# Designing a helical minibinder against a Clostridium carboxidivorans protein

The starting design is a 64-residue minibinder that lays two helices against its target, the dinitrogenase iron-molybdenum cofactor biosynthesis protein of Clostridium carboxidivorans. All structures and outcomes here come from computational prediction, and none has been tested experimentally.

Target: MLLAYSKYILYIKECLNIEFFMKLQFEFGGEFMNYKVAFVSNDGKNVNENFETSRKLFIFEIKENIAEYLETRESDLCFEERGHNEKHMKTLLNLISDCKAIFVKNIGYMALVFLKFNGIKAFETDYSISDVIEGILSSSFEI

Starting design: MKKYNLDNTESFTYEDFYKLLDEIKDDIDEKVKNGEDSEELKELLELWDELLDKFAEFFKKQLQ

Co-folded model of the target and the binder:
């Protein structure tokens, strides 16, 4: 098993990493030293949940070459309310309002619109959290 | 390279936006699956973001 397995992480880098990194640097005038990212997961290891039905959000802080787990945030809405309703959407947006990006398995177009209104960039992936973080940190050093 | 045209989105309905978003997403997903890192993929991602901006503005107008 070669580091060529990071090729699949690399497609995130090539499709989104450079623009993601450059966009964050540009938006904050290059003084941004750290930011938060969210991962939608049911096991804390893989990005494996849809945004609109998610319950658990794993929050990491990214500093130049270091990523640190901060906390797990949870929706307090009941299961039946976590569907596609506007109430759950507002709860999720509020839970990640301090994040610059979120990683999900799937996301609908209306959720993408709401995230864009709140300045949050969304990425669809089926990679592990650690693989995505490795991709994020690697792109920061290539510039 | 102009594969998709966004100039006429002023007359789009919700269905029009969803359909075009789906078409572009399918094209992107195919290129990613094939391991492409082409200029075409970069242009599609930029186009996707532009279309999403237009859709967001459309939605904002509906809210008043």
């Amino acid at each position: 098993m070669l580091l060529a397995y990071s090729k699949y992480i690399l497609y995130i880098k090539e499709c989104l990493n450079i623009e993601f990194f450059m966009k964050l640097q540009f938006e904050f005038g290059g003084e941004f030293m750290n930011y938060k990212v969210a991962f939608v997961s049911n096991d804390g290891k893989n990005v494996n949940e849809n945004f609109e039905t998610s319950r658990k959000l794993f929050i990491f802080e990214i500093k130049e070459n270091i990523a640190e787990y901060l906390e797990t945030r949870e929706s307090d809405l009941c299961f039946e309310e976590r569907g596609h309703n506007e109430k759950h959407m507002k709860t999720l947006l509020n839970l990640i309002s301090d994040c610059k990006a979120i990683f999900v398995k799937n996301i609908g177009y209306m959720a993408l619109v709401f995230l864009k209104f709140n300045g949050i960039k969304a990425f669809e992936t089926d990679y592990s959290i650690s693989d995505v973080i490795e991709g994020i940190l690697s792109s920061s050093f290539e510039i | 390279m102009k594969k998709y045209n966004l100039d006429n989105t002023e007359s789009f309905t919700y269905e029009d936006f969803y359909k075009l978003l789906d078409e572009i997403k399918d094209d992107i997903d195919e290129k990613v699956k094939n391991g492409e890192d082409s200029e075409e993929l970069k242009e599609l991602l930029e186009l996707w973001d532009e279309l999403l901006d237009k859709f967001a503005e459309f939605f904002k107008k509906q809210l008043q």

On the binder's first helix, Tyr18, Leu21 and Asp22 gather around target Tyr109, with Asp22 hydrogen-bonding to it, while Lys25 forms a salt bridge with target Glu124. The second helix adds Trp48 against Tyr109, then sets Leu52, Phe55, Ala56, Phe59 and Lys60 along the target's largely hydrophobic helix from Met110 to Phe117. Binder Asp49 and Asp53 both pair with target Lys116.

Each step makes substitutions in the current lead, the best binder so far, and is judged against it.

## The hydrophobic face of the second helix

Step 1 combines K42E and L52I and is predicted to weaken binding greatly. Binder Leu52 rests on target Leu112 and Lys116, whereas Lys42 has no stable partner. The variant cannot be placed reliably on the target. Isoleucine branches closer to the backbone and may fit this spot poorly, but the charge reversal could also contribute.

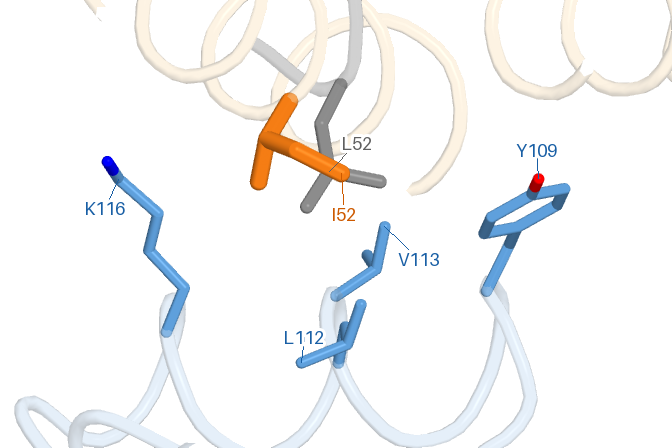
L52I near target Tyr109, Leu112, Val113 and Lys116, with the old side chain gray, the new one orange and target residues blue. Each close-up shows one of several predicted models, with close polar atoms joined by dashes; a bond that most other predictions lack is treated as absent in the text.

Step 2 introduces S38I, E40D and F55L. The predicted effect is positive, and the variant becomes the current lead. Binder Ile38 reaches target Glu14, where serine made no lasting contact, and Leu55 keeps phenylalanine's contacts with target Met110 and Val113. Position 40 stays out of the interface. The binder shifts, and its Phe59 leaves target Val113. Added nonpolar surface at position 38 is a plausible benefit, though no substitution is isolated.

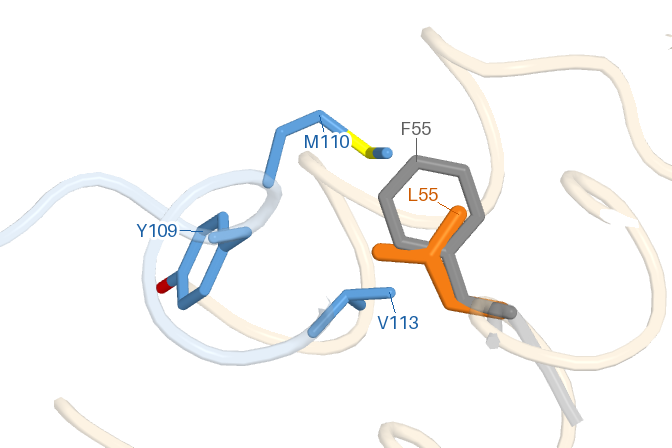
F55L beside target Tyr109, Met110 and Val113.

## Around target Tyr109 and Met110

L21F and E43K, in step 3, are expected to help, and both are carried forward. Like the leucine before it, binder Phe21 lies against target Tyr109, now offering one aromatic ring to another. Binder Leu55 also gains contact with that tyrosine. Position 43 touches nothing consistently, but binder Glu46 is no longer close to the like-charged target Glu19. Better packing and less repulsion may outweigh the loss of the salt bridge from binder Asp49 to target Lys116.

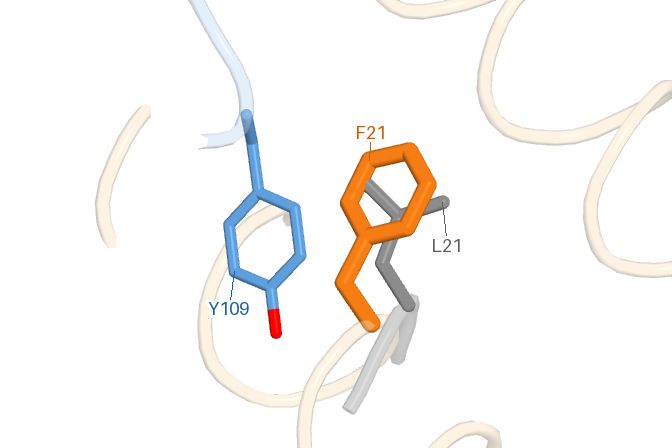
L21F next to target Tyr109.

Step 4 pairs Y14M with D53P, and the predicted effect is strongly negative. In the current lead, binder Tyr14 contacts target Met110 and Asp53 bridges to target Lys116. The variant has no dependable binding arrangement. Proline removes the charge and lacks the backbone NH that a helix needs, making it a likely culprit, though the lost ring may matter too.

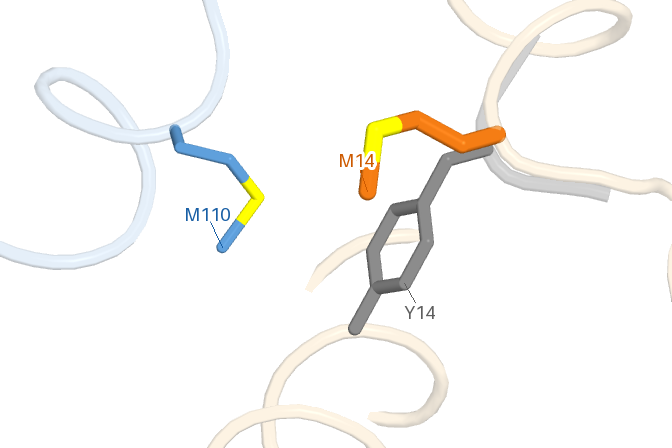
Y14M by target Met110, with the variant overlaid on the earlier pose.

In step 5, Y18N, L41V and K42D are expected to hurt badly. Binder Tyr18 sits on target Tyr109, Leu41 has no regular partner, and Lys42 only grazes target Glu14. No clear placement survives. Asparagine offers little surface to an aromatic ring, and all three replacements favor a helix less than the originals do.

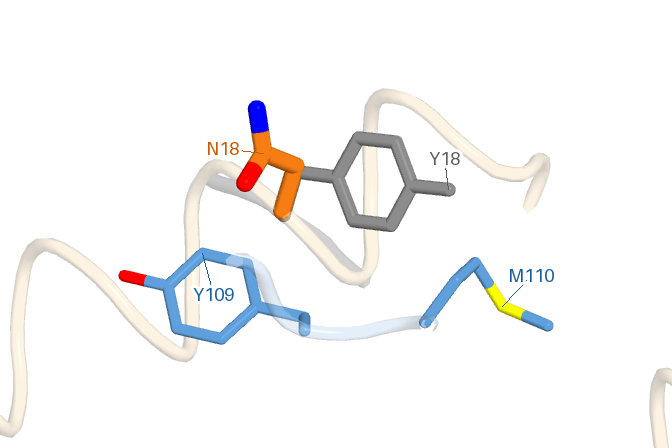
Y18N near target Tyr109 and Met110, overlaid on the earlier pose.

Step 6 tries Y18F with A56R, which is predicted to weaken binding sharply and leaves the binder's position uncertain. Phenylalanine keeps the ring that meets target Tyr109 and drops only a hydroxyl. Arginine is the more drastic change, putting a long, charged chain where a methyl group meets target Phe117. Crowding there is a reasonable guess.

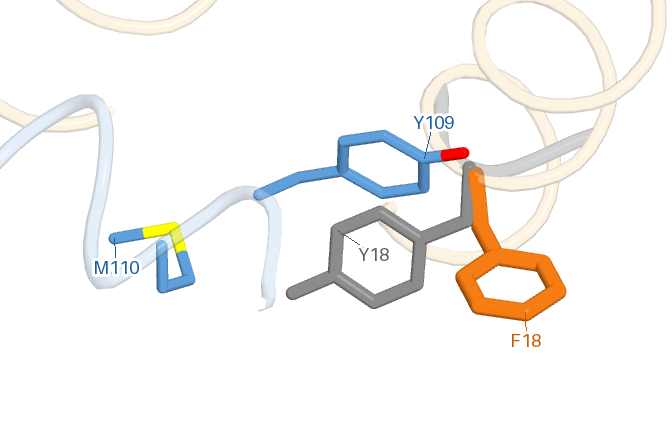
Y18F near target Tyr109 and Met110, overlaid on the earlier pose.

## Along the target helix from Tyr109 to Phe117

For step 7, with L41Y, W48L and K60M, the predicted effect is very negative. Binder Trp48 spans target Tyr109 and Leu112, Lys60 lies against target Phe117, and Leu41 has no persistent contact. The variant finds no convincing fit. Leucine probably cannot cover the area that tryptophan does, although the other substitutions may share responsibility.

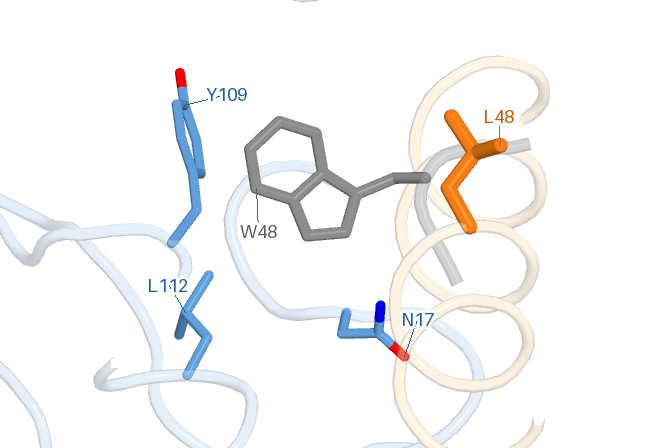
W48L with target Asn17, Tyr109 and Leu112, overlaid on the earlier pose.

Step 8 makes L55Y and F59L, a pair expected to hurt considerably. Binder Leu55 nestles among target Tyr109, Met110 and Val113, while Phe59 covers target Met110, Phe114 and Phe117. The new complex is too uncertain to read. Since phenylalanine fitted at position 55 in the starting design, a ring alone is an unlikely problem. The added hydroxyl, or the smaller side chain at 59, might be.

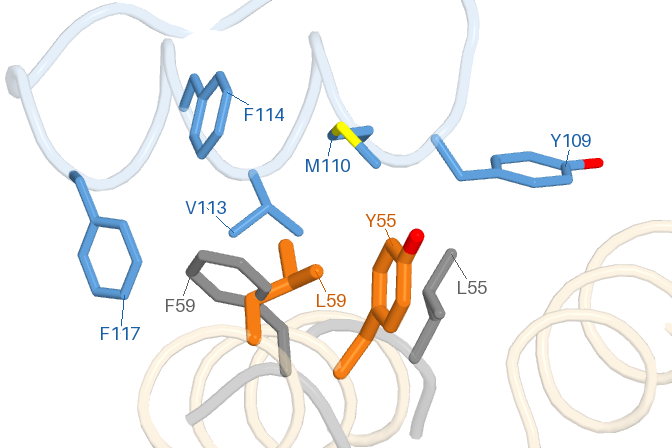
L55Y and F59L facing target Tyr109, Met110, Val113, Phe114 and Phe117.

Step 9, I38V with F59M, is predicted to weaken binding substantially. Binder Val38 loses the contact with target Glu14. Met59 keeps target Met110 and Phe114 but trades Phe117 for Val113. As the binder moves, its Leu55 leaves target Met110 and its Lys60 leaves target Phe117. Binder Asp49 gains a salt bridge and a backbone hydrogen bond with target Lys116, which apparently cannot make up for the lost packing.

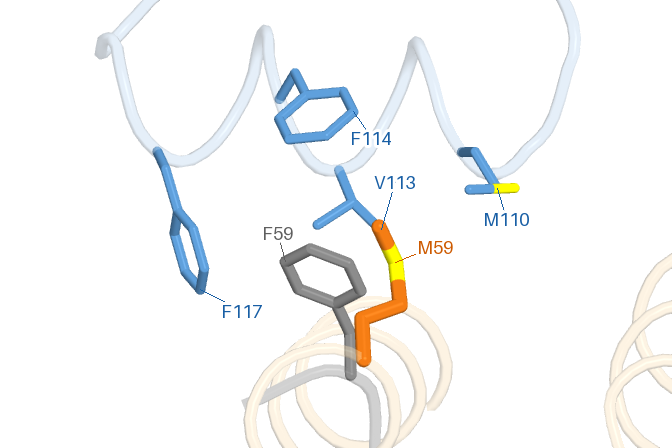
F59M among target Met110, Val113, Phe114 and Phe117.

Y18L, D22N and W48Y make up step 10, and their predicted effect is heavily negative. All three binder positions contact target Tyr109, with Asp22 supplying hydrogen bonds. The variant has no trustworthy placement. Shrinking two aromatic side chains and neutralizing the aspartate may disturb too much of the tyrosine's surroundings at once.

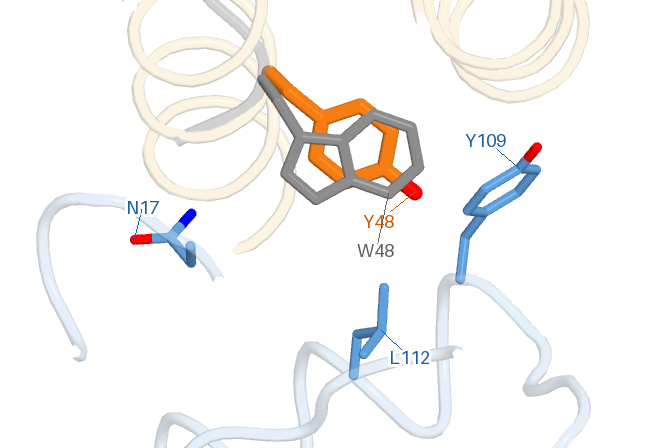
W48Y with target Asn17, Tyr109 and Leu112, overlaid on the earlier pose.

## The second helix and its charged partners

Step 11 brings together I38V and D53P and is expected to hurt severely. It shortens the side chain touching target Glu14 and removes the salt bridge partner of target Lys116. No reliable pose emerges. Val38 still allowed one in step 9, whereas neither Pro53 variant does, which points toward disruption of the helix.

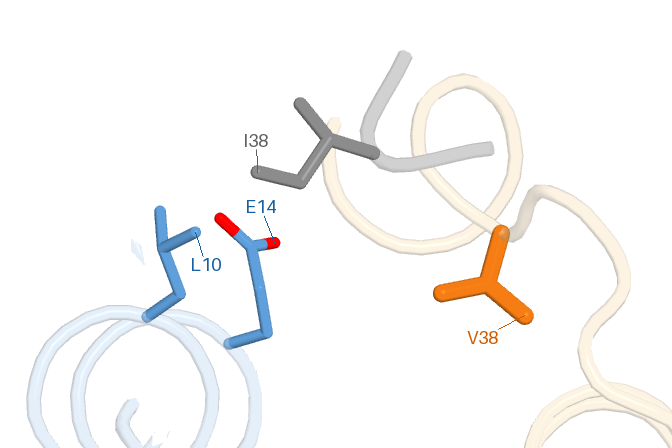
I38V near target Leu10 and Glu14, overlaid on the earlier pose.

With D49N and A56R, step 12 is predicted to weaken binding markedly. Binder Asp49 only brushes target Lys121, while Ala56 presses on target Phe117. Again the placement is unresolved. Arg56 now appears in two such variants, supporting the inference that this position has little room.

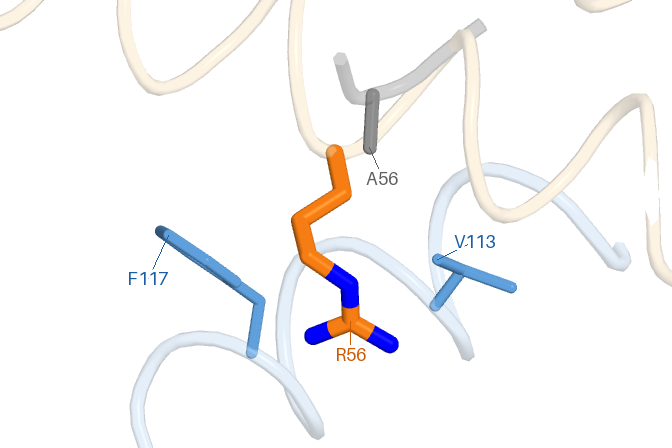
A56R beside target Val113 and Phe117.

## The first helix and its neighbors

Step 13 carries Y14F, Y18I and L55V, with a large negative predicted effect. These binder positions together cover target Tyr109, Met110 and Val113, and the variant cannot be positioned with confidence. Isoleucine and valine are both smaller than what they replace and less suited to helices. Every replacement of Tyr18 so far has fared poorly, though always alongside other changes.

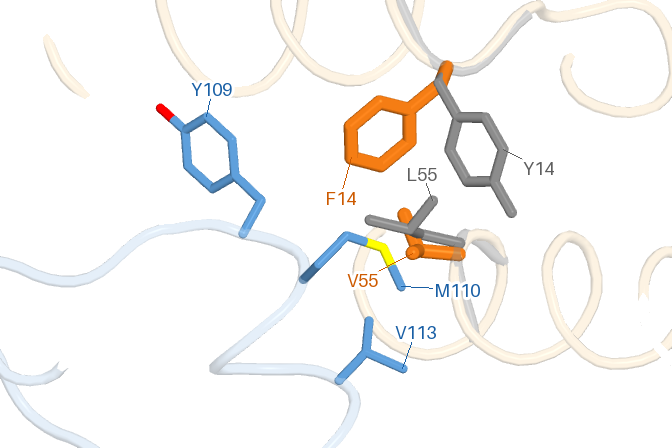
L55V and Y14F around target Tyr109, Met110 and Val113, overlaid on the earlier pose.

In step 14, F21L, L41A and D53Q are expected to hurt a great deal, leaving no well-defined complex. Leucine at 21 already contacted target Tyr109 in earlier designs, so that reversal seems an incomplete explanation. Gln53 cannot form the salt bridge to target Lys116. Binder Leu41 has no firm target contact, but trimming it might loosen the binder's own packing.

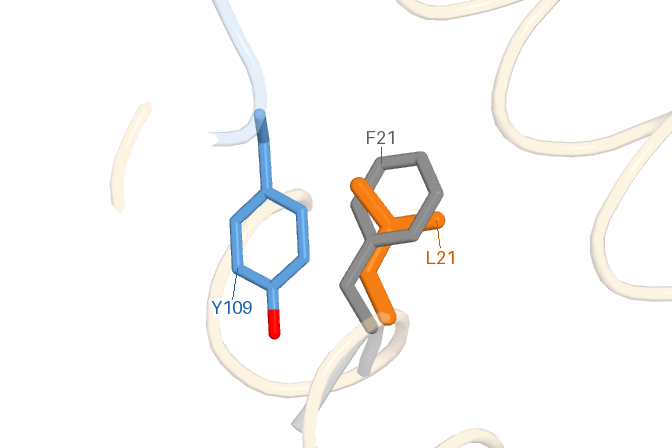
F21L next to target Tyr109, overlaid on the earlier pose.

Step 15 installs F21W and K25Y, and binding is predicted to weaken dramatically. Binder Phe21 contacts target Tyr109 and Lys25 pairs with target Glu124, but the variant settles nowhere convincingly. Tyrosine gives up the charge pairing, and two bulkier residues a helical turn apart may crowd the site.

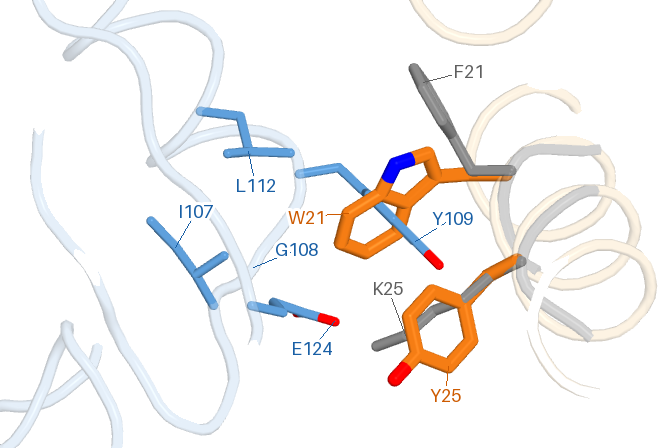
K25Y and F21W near target Tyr109, Leu112 and Glu124, overlaid on the earlier pose.

## The edges of the interface

Step 16, D27E with E36H, is predicted to strengthen binding and gives a new current lead. Neither position holds a target contact before or after, so direct contacts do not explain the result. The binder does shift: its Ile28 meets target Glu19, and its Val32 moves from target Tyr11 to Asn17 and Glu19. The substitutions may act indirectly, through the first helix and the following loop.

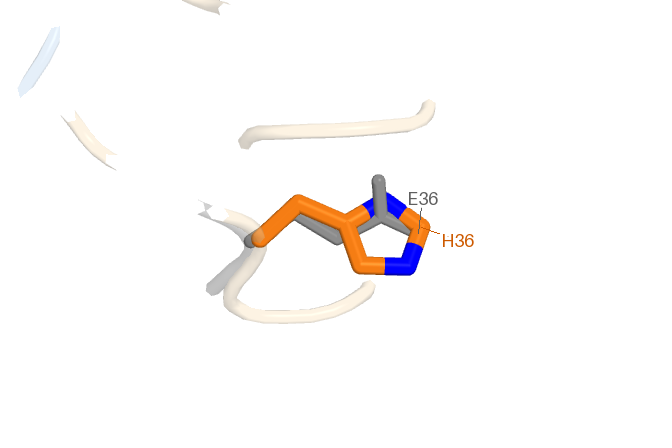
E36H, with the old binder overlaid on the new pose and no target residue near enough to draw.

In step 17, F12M and F59Y leave predicted binding essentially unchanged, and the current lead stays. Binder position 12 remains without a stable target contact. Tyr59 preserves the ring's contacts with target Met110, Phe114 and Phe117, suggesting that a hydroxyl is tolerated. Elsewhere, binder Leu45 loses contact with target Glu19.

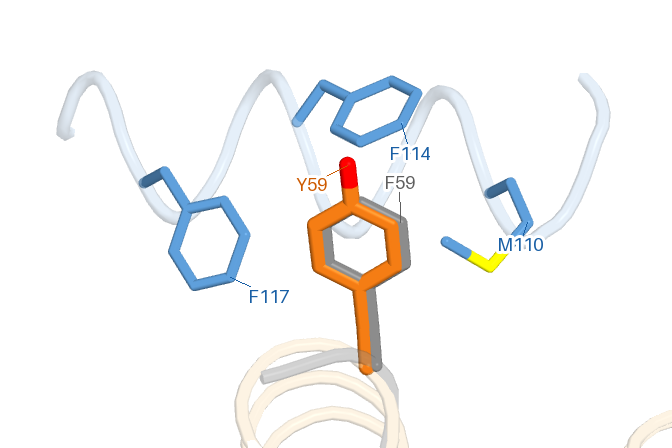
F59Y against target Met110, Phe114 and Phe117.

## What the target wants from a binder

The best design is that of step 16, carrying L21F, D27E, E36H, S38I, E40D, E43K and F55L. Its interface is modelled with confidence, and it is predicted to bind far better than the starting design.

Final design: MKKYNLDNTESFTYEDFYKLFDEIKDEIDEKVKNGHDIEDLKKLLELWDELLDKLAEFFKKQLQ

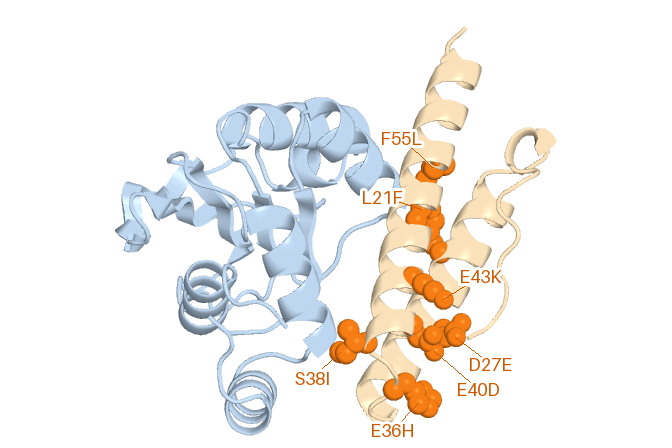
The final complex, with the target pale blue, the binder pale orange and side chains that differ from the start as orange spheres.

The predictions favor surrounding target Tyr109 with binder Tyr18, Phe21 and Trp48, together with a hydrogen bond from Asp22. Along the rest of that target helix, they favor Tyr14 on Met110, leucines at binder positions 52 and 55, a small residue at 56, and phenylalanine or tyrosine at 59, with Lys60 alongside target Phe117.

Complementary charges border this patch: binder Lys25, Asp49 and Asp53 pair with target Glu124, Lys121 and Lys116, respectively. A second, mostly nonpolar patch sets binder Ile28, Val32, Ile38, Leu41, Lys42 and Leu45 against the target stretch from Asn17 to Phe26, notably Glu19 and Met22.

The predictions argue against proline at binder position 53, arginine at 56, shrinking the interface aromatics at 18, 48 and 59, and giving up the salt bridges at 25 and 53. Because every substitution came with others, these preferences are firmer as an overall pattern than as rules for single residues.